HypA is a hydrogenase nickel incorporation protein, here from a member of the Terrabacteria group, and the sequence used may cover only one domain of it.

Target sequence: MHEAGLARDLISKAEDLAIADGARRVTAVTVRIGALANVTGEHLREHFAEEAKGTLAEGAVVEVVQGPDGEGALSDPYSMDLLLVGIEVEEGG

The site took in a helical face, several β-strands and a neighbouring loop. The binder was an antibody Fv.

Starting design: VH: QVQLQQSGAELVKPGASVKISCKASGYTFTYFYMNWVKQRPGKGLEWIGQINPENGETNYNGKFKGKATLTADKSSSTAYMQFSSLTSEDSAVYFCARSNLFIFIYFHYWGQGTTLTVSS VL: DIQMTQTTSSLSASLGDRVSISCRASQDIFGFLNWYQQKPDGTVKLLIHYTSHLRSGVPSRFSGSGFGTDYSLTITNLEQEDIATYFCQQALYSPWTFGAGTKLEIK

Structure prediction before any mutation:
Amino acid sequence: MHEAGLARDLISKAEDLAIADGARRVTAVTVRIGALANVTGEHLREHFAEEAKGTLAEGAVVEVVQGPDGEGALSDPYSMDLLLVGIEVEEGG
Amino acid sequence: QVQLQQSGAELVKPGASVKISCKASGYTFTYFYMNWVKQRPGKGLEWIGQINPENGETNYNGKFKGKATLTADKSSSTAYMQFSSLTSEDSAVYFCARSNLFIFIYFHYWGQGTTLTVSS
Amino acid sequence: DIQMTQTTSSLSASLGDRVSISCRASQDIFGFLNWYQQKPDGTVKLLIHYTSHLRSGVPSRFSGSGFGTDYSLTITNLEQEDIATYFCQQALYSPWTFGAGTKLEIK
Repeated sequence: MHEAGLARDLISKAEDLAIADGARRVTAVTVRIGALANVTGEHLREHFAEEAKGTLAEGAVVEVVQGPDGEGALSDPYSMDLLLVGIEVEEGG
Repeated sequence: QVQLQQSGAELVKPGASVKISCKASGYTFTYFYMNWVKQRPGKGLEWIGQINPENGETNYNGKFKGKATLTADKSSSTAYMQFSSLTSEDSAVYFCARSNLFIFIYFHYWGQGTTLTVSS
Repeated sequence: DIQMTQTTSSLSASLGDRVSISCRASQDIFGFLNWYQQKPDGTVKLLIHYTSHLRSGVPSRFSGSGFGTDYSLTITNLEQEDIATYFCQQALYSPWTFGAGTKLEIK
């Protein structure tokens, strides 16, 4: 499933960075979705919630930002992409 | 706790070289870019360049190519910026700043700054 | 290179006020815009990444907005600790460029 694979990739990146920071868990990720990426924020959140179970990202808030649509999508260099543009973590201990 | 500790202030003569250090602690040094930023009095901030400590790859602002050299030592978790042929234009506060390996870059943690004074 | 313009170099306001600091890019940067705070002692911290997303630990009275070339940082209910210089920075294309800063003073 396309969205499930995307969610797993985001979680893997977020976990790697959280571990590198010695963090206890991932509390939020911010994802930018290009208008032509064929992914909705609702579906991404659903798959993220499921795929995050048992990981450091379980329960993390998925903040979604939409890239420009219409003519703006044609000029957006990332209109076909799903980008991780932020991560928040909770320190260990 | 992530901390970037920079070396102390430097007072040098024109034409000299200087090497400023930034020691990282509280995280895995090789998982993040280390960046350097210049701030002249009354001026904004200028990005100098970045280094990937894992493989030593650098990317420089063209304004600083040939002026600054970035290196990193994995074993001591320390990044370095070396200047050569210093002039009074190089007098500034210099920051190291950590960024993620994402396409989207933000400078999450900053060192305390190192003041460089070039004076004859 | 993408130029970032903060036309207001300094701003004076009262405790409890609402202020907005403007930042303009020389081209569309598609929301790839960060904000930083530099305290009077020289320390710098990230406030906001990607237009509007607060770094953990930043008070909710800070907010960011904008699109295209025009962005702003808004601070509500100003407190004494907000005395600082605020810089925007574009993150679309290297070299990463900053605005000249807006110094906020509380009168």

Binder residues are marked HC (heavy chain) or LC (light chain) and numbered sequentially along each chain, not by an antibody scheme; unmarked residues are the target's. Each trial altered the template, meaning the best design up to that point, and was compared with it. All structures and binding outcomes here were predicted by computation, and none came from an assay.

Trial 1 made HC R98E + LC Y93W, likely a far poorer binder than the template. HC R98, at the base of CDR-H3, had formed a salt bridge with D21, while LC Y93 in CDR-L3 had only brushed P77. The variant could not be placed reliably on the target. A glutamate facing an aspartate would plausibly repel it, but the two substitutions were not separated.

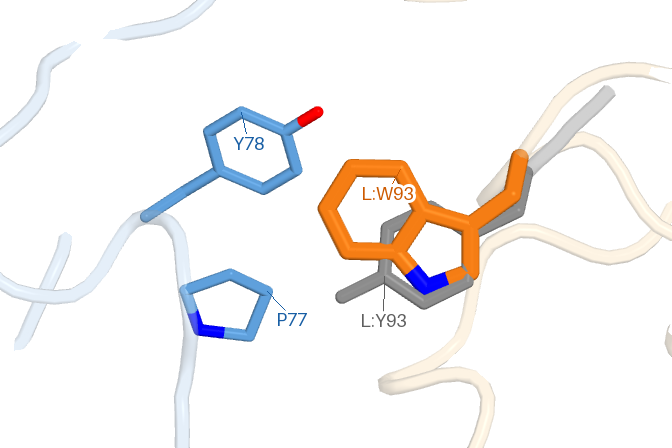
LC Y93W near P77 and Y78, with the old side chain in gray, the new one in orange and target residues in blue. Dashes in these pictures mark polar contacts in a single prediction; only those that persist from model to model count as bonds in the text.

Trial 2, HC Y106L, was predicted to bind more loosely. The CDR-H3 tyrosine had lain against G86 and hydrogen-bonded to the backbone of I87. Leucine kept neither contact and merely grazed V85, and HC F102 lost touch with I87. Glycine leaves a strand's backbone exposed, which probably suits a flat ring with a polar tip.

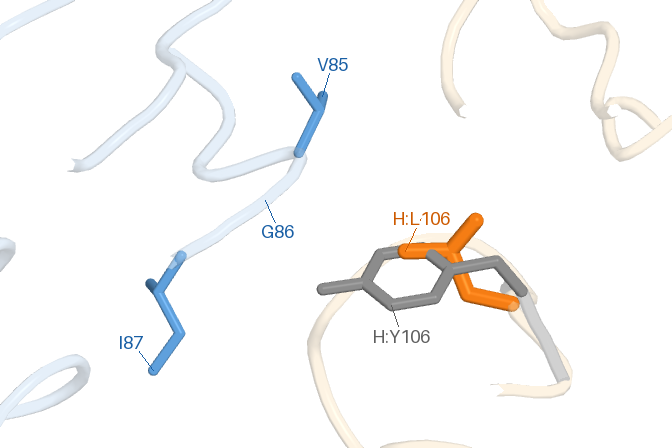
HC Y106L beside V85, G86 and I87.

For trial 3, HC Y106K + LC Y50L, predicted affinity declined. Lysine made only glancing contact with V85 and G86, without the bond to I87. In CDR-L2, leucine still covered R32, V65 and V85 but could not reproduce the tyrosine's hydrogen bond to R32. The HC F102 contact with I87 also went, as did the bond from framework residue LC H49 to the V85 backbone. Either substitution could have been costly.

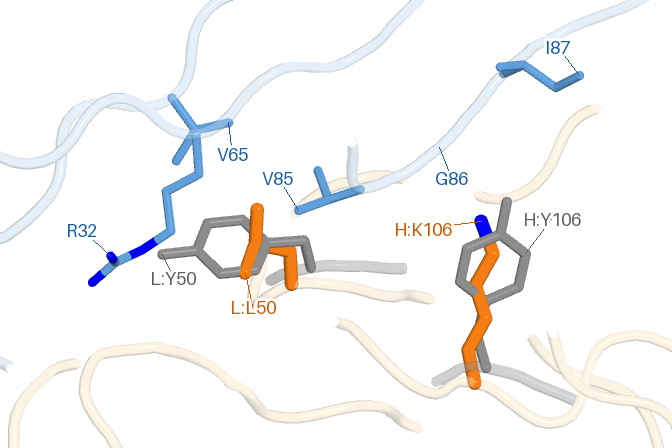
HC Y106K + LC Y50L with R32, V65, V85, G86 and I87.

Trial 4, HC Y106I, likely gave a poorer binder. Isoleucine skimmed V85 and G86, giving up the close fit and the I87 backbone bond. Together with the leucine and lysine variants, this suggested that neither hydrophobicity nor length could stand in for the tyrosine.

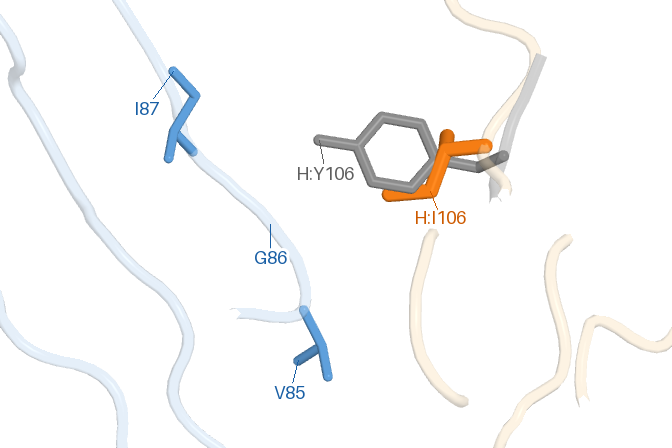
HC Y106I beside V85, G86 and I87.

With LC L92P in trial 5, modelled binding was much looser. This CDR-L3 leucine had been in faint contact with P77 and Y78, and proline had no lasting contact at all. HC Y31 gained D16 and L17, but HC F102 lost I87 and LC F32 lost L83. So large an effect from a marginal residue suggested that proline had distorted the loop.

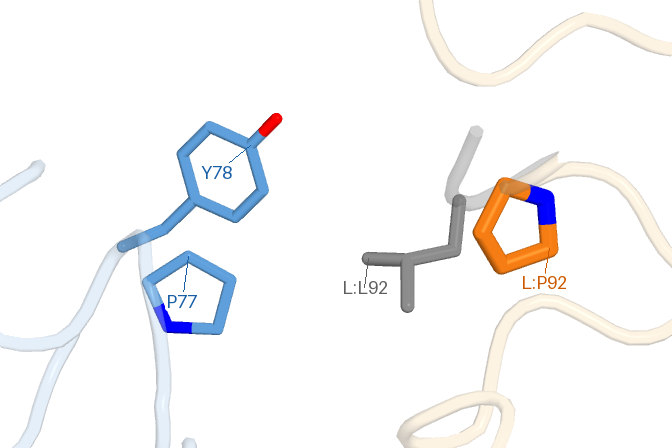
LC L92P near P77 and Y78.

Trial 6, HC Y31H, showed no real departure from the template in predicted affinity and was not kept. Both rings rested against A20 from CDR-H1. Covering an alanine's methyl group apparently did not require the larger one.

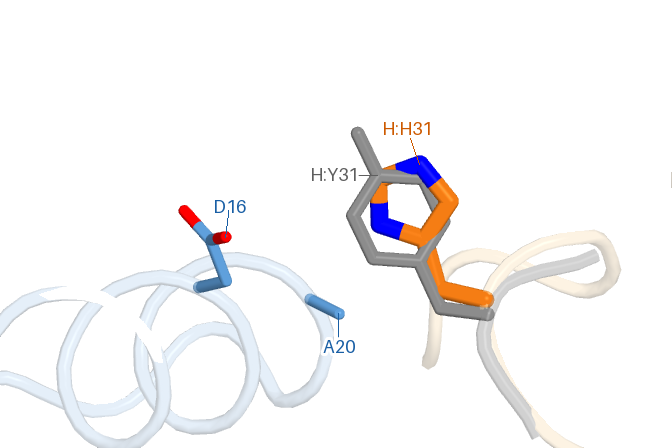
HC Y31H near D16 and A20.

Trial 7, HC Y27F, was likely a better binder and became the template. This CDR-H1 residue only grazed A20 and D21, both before and after, so the contacts did not explain the gain. Removing the hydroxyl may have helped the loop settle.

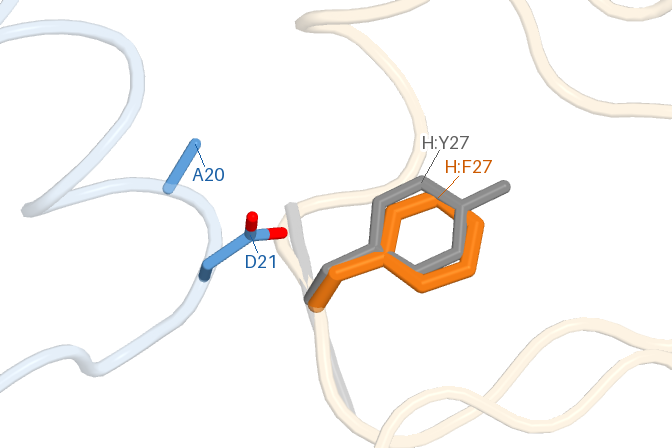
HC Y27F near A20 and D21.

In trial 8, HC R98Q + LC L92I was predicted to bind far more loosely. Neutral glutamine gave up the D21 salt bridge and just brushed A20, while isoleucine sat more firmly against P77 and Y78 than leucine had. HC F102 reached K13 and HC Y109 bonded to D21, but HC T28 lost its hydrogen bonds and close fit with A20. A weakened hold on the helix was the likeliest cause, though neither substitution was tested alone.

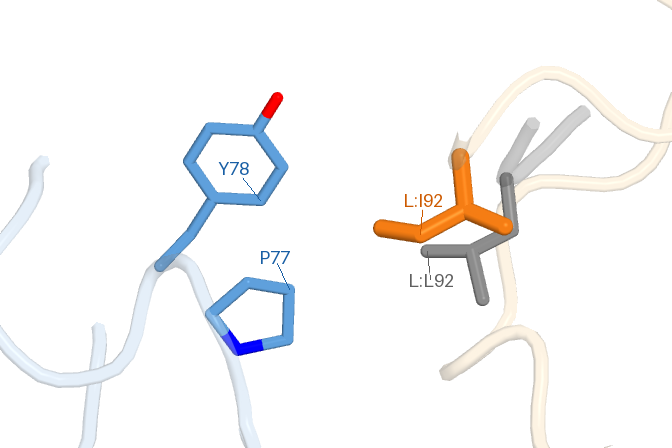
LC L92I beside P77 and Y78.

Trial 9, HC N100Y, improved predicted affinity and was carried forward. The CDR-H3 asparagine had made no stable contact, whereas tyrosine lay against L17 and I87, and HC F102 now reached K13. Covering hydrophobic side chains from both helix and strand presumably outweighed the loss of hydrogen bonds from HC T28 to the A20 backbone and from the LC F30 backbone to R32.

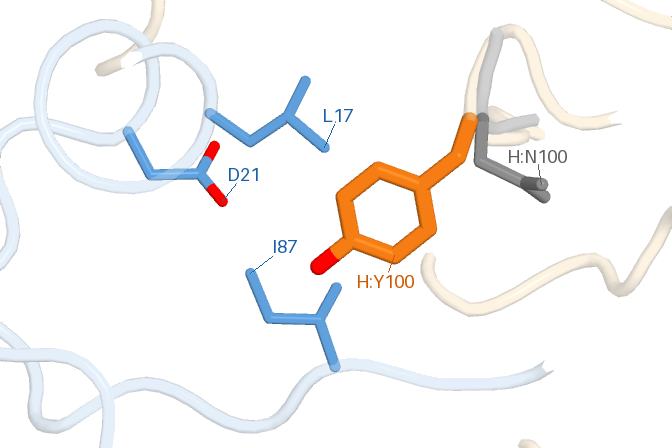
HC N100Y with L17, D21 and I87.

Trial 10, HC F102L, was likely on par with the template, which stayed in place. The CDR-H3 phenylalanine had touched K13, L17, L84, G86 and I87, of which leucine retained only K13 and L84. HC F32 also shifted from L17 to D21. The smaller footprint may have cost little because HC Y100 already covered L17 and I87.

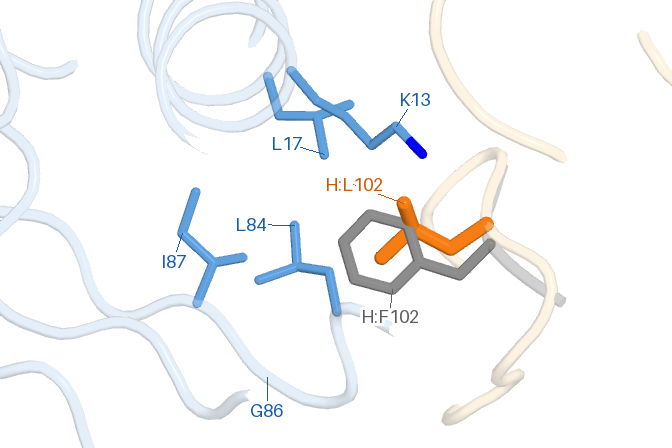
HC F102L among K13, L17, L84, G86 and I87.

Trial 11, HC Y100L, was computed to bind much more loosely. Leucine kept L17 but no longer reached I87. HC F102 lost L84 and I87, and HC I103 lost Y78, although HC T28 regained its bond to the A20 backbone. Since both asparagine and leucine fared worse here, the large ring probably mattered for spanning helix and strand and supporting the rest of CDR-H3.

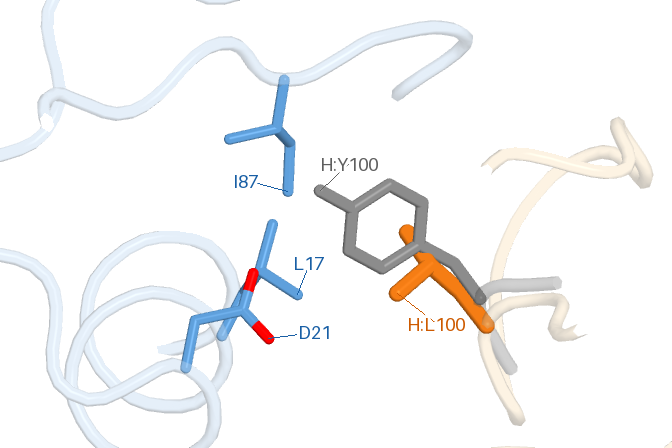
HC Y100L with L17, D21 and I87.

For trial 12, LC F32W + LC Y50W, predicted affinity fell steeply. In CDR-L1, LC W32 held Y78 and L83 but lost R32. LC W50 still lay over R32, V65 and V85, without the hydrogen bond. LC F30 came away from S75 and D76, and HC F32 from L17, while HC F102 gained V85 and LC H49 bonded to E88. The two bulky rings may have crowded the space around R32.

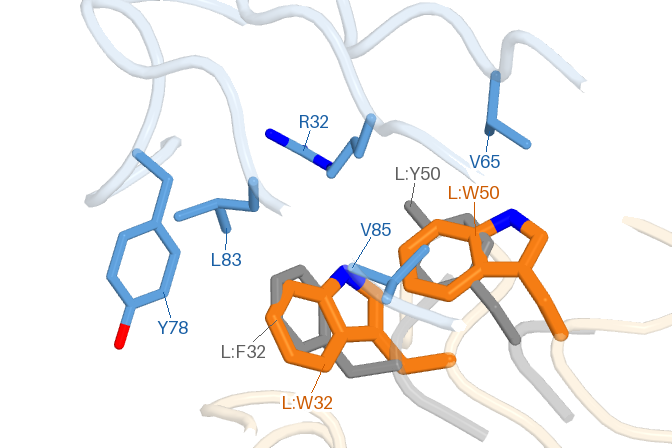
LC F32W + LC Y50W with R32, V65, Y78, L83 and V85.

Trial 13, HC F32G + LC Y50L, likely made a far poorer binder. Glycine removed the CDR-H1 ring that had covered L17 and A20, and leucine kept V65 and V85 but lost R32 entirely. The HC R98 salt bridge broke, with HC F27 and HC Y100 meeting D21 instead. HC F102 traded K13 for V85, and HC I103 left Y78. With both chains disturbed, the loss could not be assigned to one substitution.

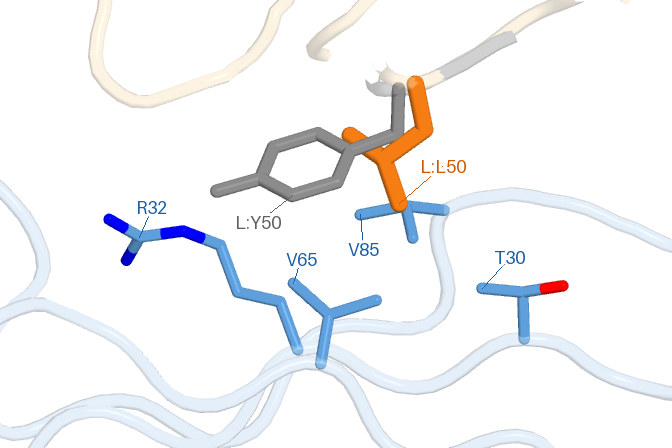
LC Y50L with T30, R32, V65 and V85.

In trial 14, HC L101N + LC H53F was predicted to bind more tightly, and the pair entered the template. In CDR-H3, asparagine hydrogen-bonded to K13, which leucine had only brushed. In CDR-L2, phenylalanine kept the histidine's contacts with T30 and V65 and extended to E63. An amide suits a lysine's charged tip and a nonpolar ring suits a strand surface, so either or both could have helped.

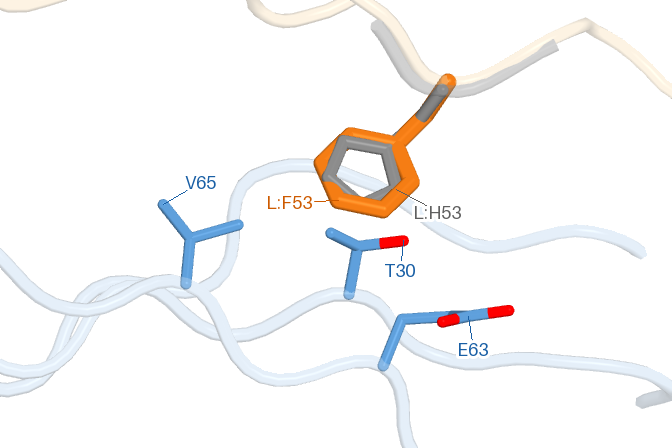
LC H53F against T30, E63 and V65.

Trial 15, LC F32Y, lowered predicted affinity. Tyrosine retained R32 and Y78 but lost L83; LC L92 also lost Y78, while HC F102 gained V85. The added hydroxyl probably fitted badly in this partly hydrophobic spot. The earlier tryptophan, though part of a pair, was also consistent with little spare room.

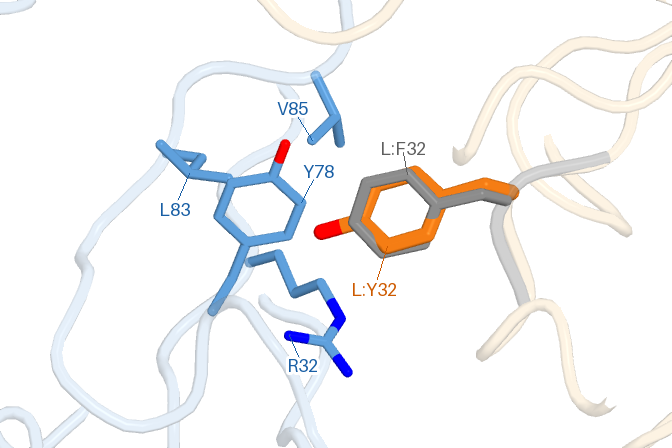
LC F32Y with R32, Y78, L83 and V85.

Trial 16, HC Y31R + HC F102P, was likely a poorer binder. Arginine still met A20, but proline held none of the phenylalanine's contacts. HC F104 moved onto L84 and G86 and HC Y100 bonded to D21, while HC N101 lost K13, HC F32 lost L17 and HC I103 lost Y78. As leucine had been tolerated at HC 102, a reshaped CDR-H3 seemed a plausible cause, although the arginine could have contributed.

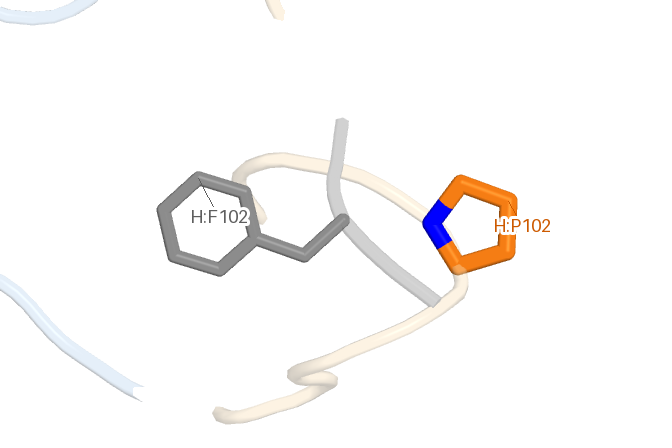
HC F102P, with the old binder laid onto the new pose and no target residue close enough to be drawn.

With HC R98Q + LC F30W in trial 17, modelled binding was looser. In CDR-L1, tryptophan touched P68, S75, D76 and P77 just as phenylalanine had. Glutamine only grazed D21, and a new bond from HC Y100 to that aspartate apparently did not compensate. The missing salt bridge was the likelier cause, as in the other variants lacking HC R98, though none isolated it.

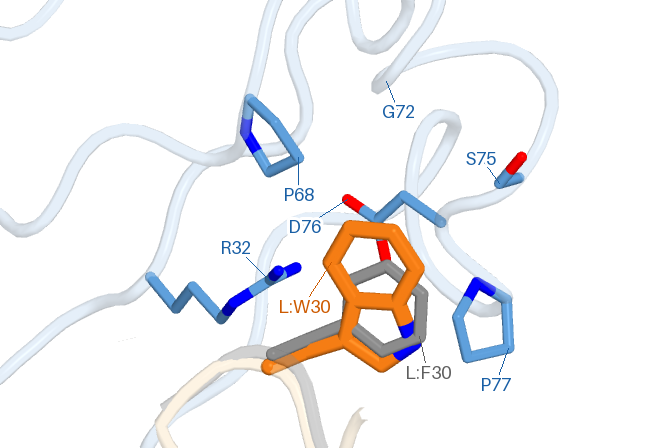
LC F30W near R32, P68, G72, S75, D76 and P77.

Trial 18, HC F104R, brought a decline in predicted affinity. Arginine kept this CDR-H3 position's contact with V85 and added both contact and a hydrogen bond with Y78. However, HC I103 lost Y78, HC F102 lost G86, and LC H49 lost its bond to the V85 backbone. A long, charged side chain on this largely hydrophobic surface seemed to displace more than it supplied.

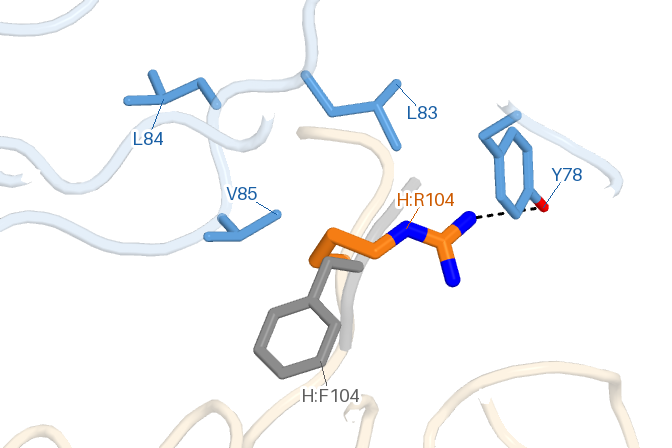
HC F104R with Y78, L83, L84 and V85.

The best design overall was the one from trial 14, carrying HC Y27F + HC N100Y + HC L101N + LC H53F. It was predicted to bind far better than the starting design, with a confidently modelled interface.

Final design: VH: QVQLQQSGAELVKPGASVKISCKASGFTFTYFYMNWVKQRPGKGLEWIGQINPENGETNYNGKFKGKATLTADKSSSTAYMQFSSLTSEDSAVYFCARSYNFIFIYFHYWGQGTTLTVSS VL: DIQMTQTTSSLSASLGDRVSISCRASQDIFGFLNWYQQKPDGTVKLLIHYTSFLRSGVPSRFSGSGFGTDYSLTITNLEQEDIATYFCQQALYSPWTFGAGTKLEIK

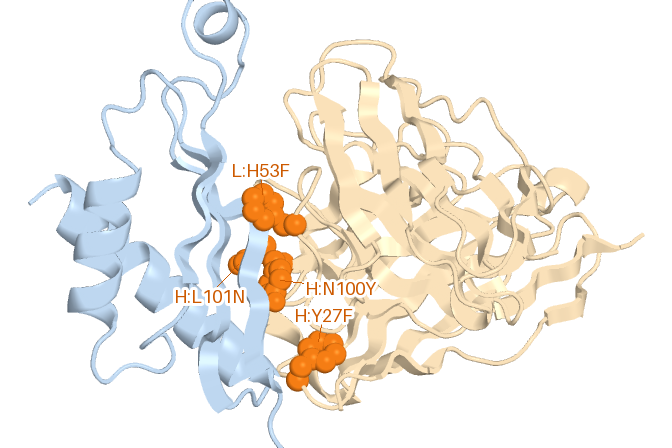
The whole final complex, with the target in pale blue, the binder in pale orange and side chains that differ from the start as orange spheres.

Against this target, the predictions favored aromatic cover of the hydrophobic surface, with polar partners at its edges. The clearest preferences were tyrosine at HC 100 across L17 and I87, tyrosine at HC 106 over G86 and bonded to the I87 backbone, and phenylalanine at HC 104 on V85 and at LC 32 among R32, Y78 and L83. Phenylalanine was also preferred at HC 27, for reasons the contacts left unclear.

Paired substitutions gave less direct support for arginine at HC 98 opposite D21, tyrosine at LC 50 bonded to R32, phenylalanine at HC 32 on the helix, asparagine at HC 101 toward K13 and phenylalanine at LC 53 over T30, E63 and V65. HC 31 tolerated histidine, and HC 102 leucine. The predictions argued against aliphatic replacements for the CDR-H3 tyrosines, proline at LC 92 and probably HC 102, a positive charge at HC 104, larger rings around R32, and giving up the salt bridge to D21.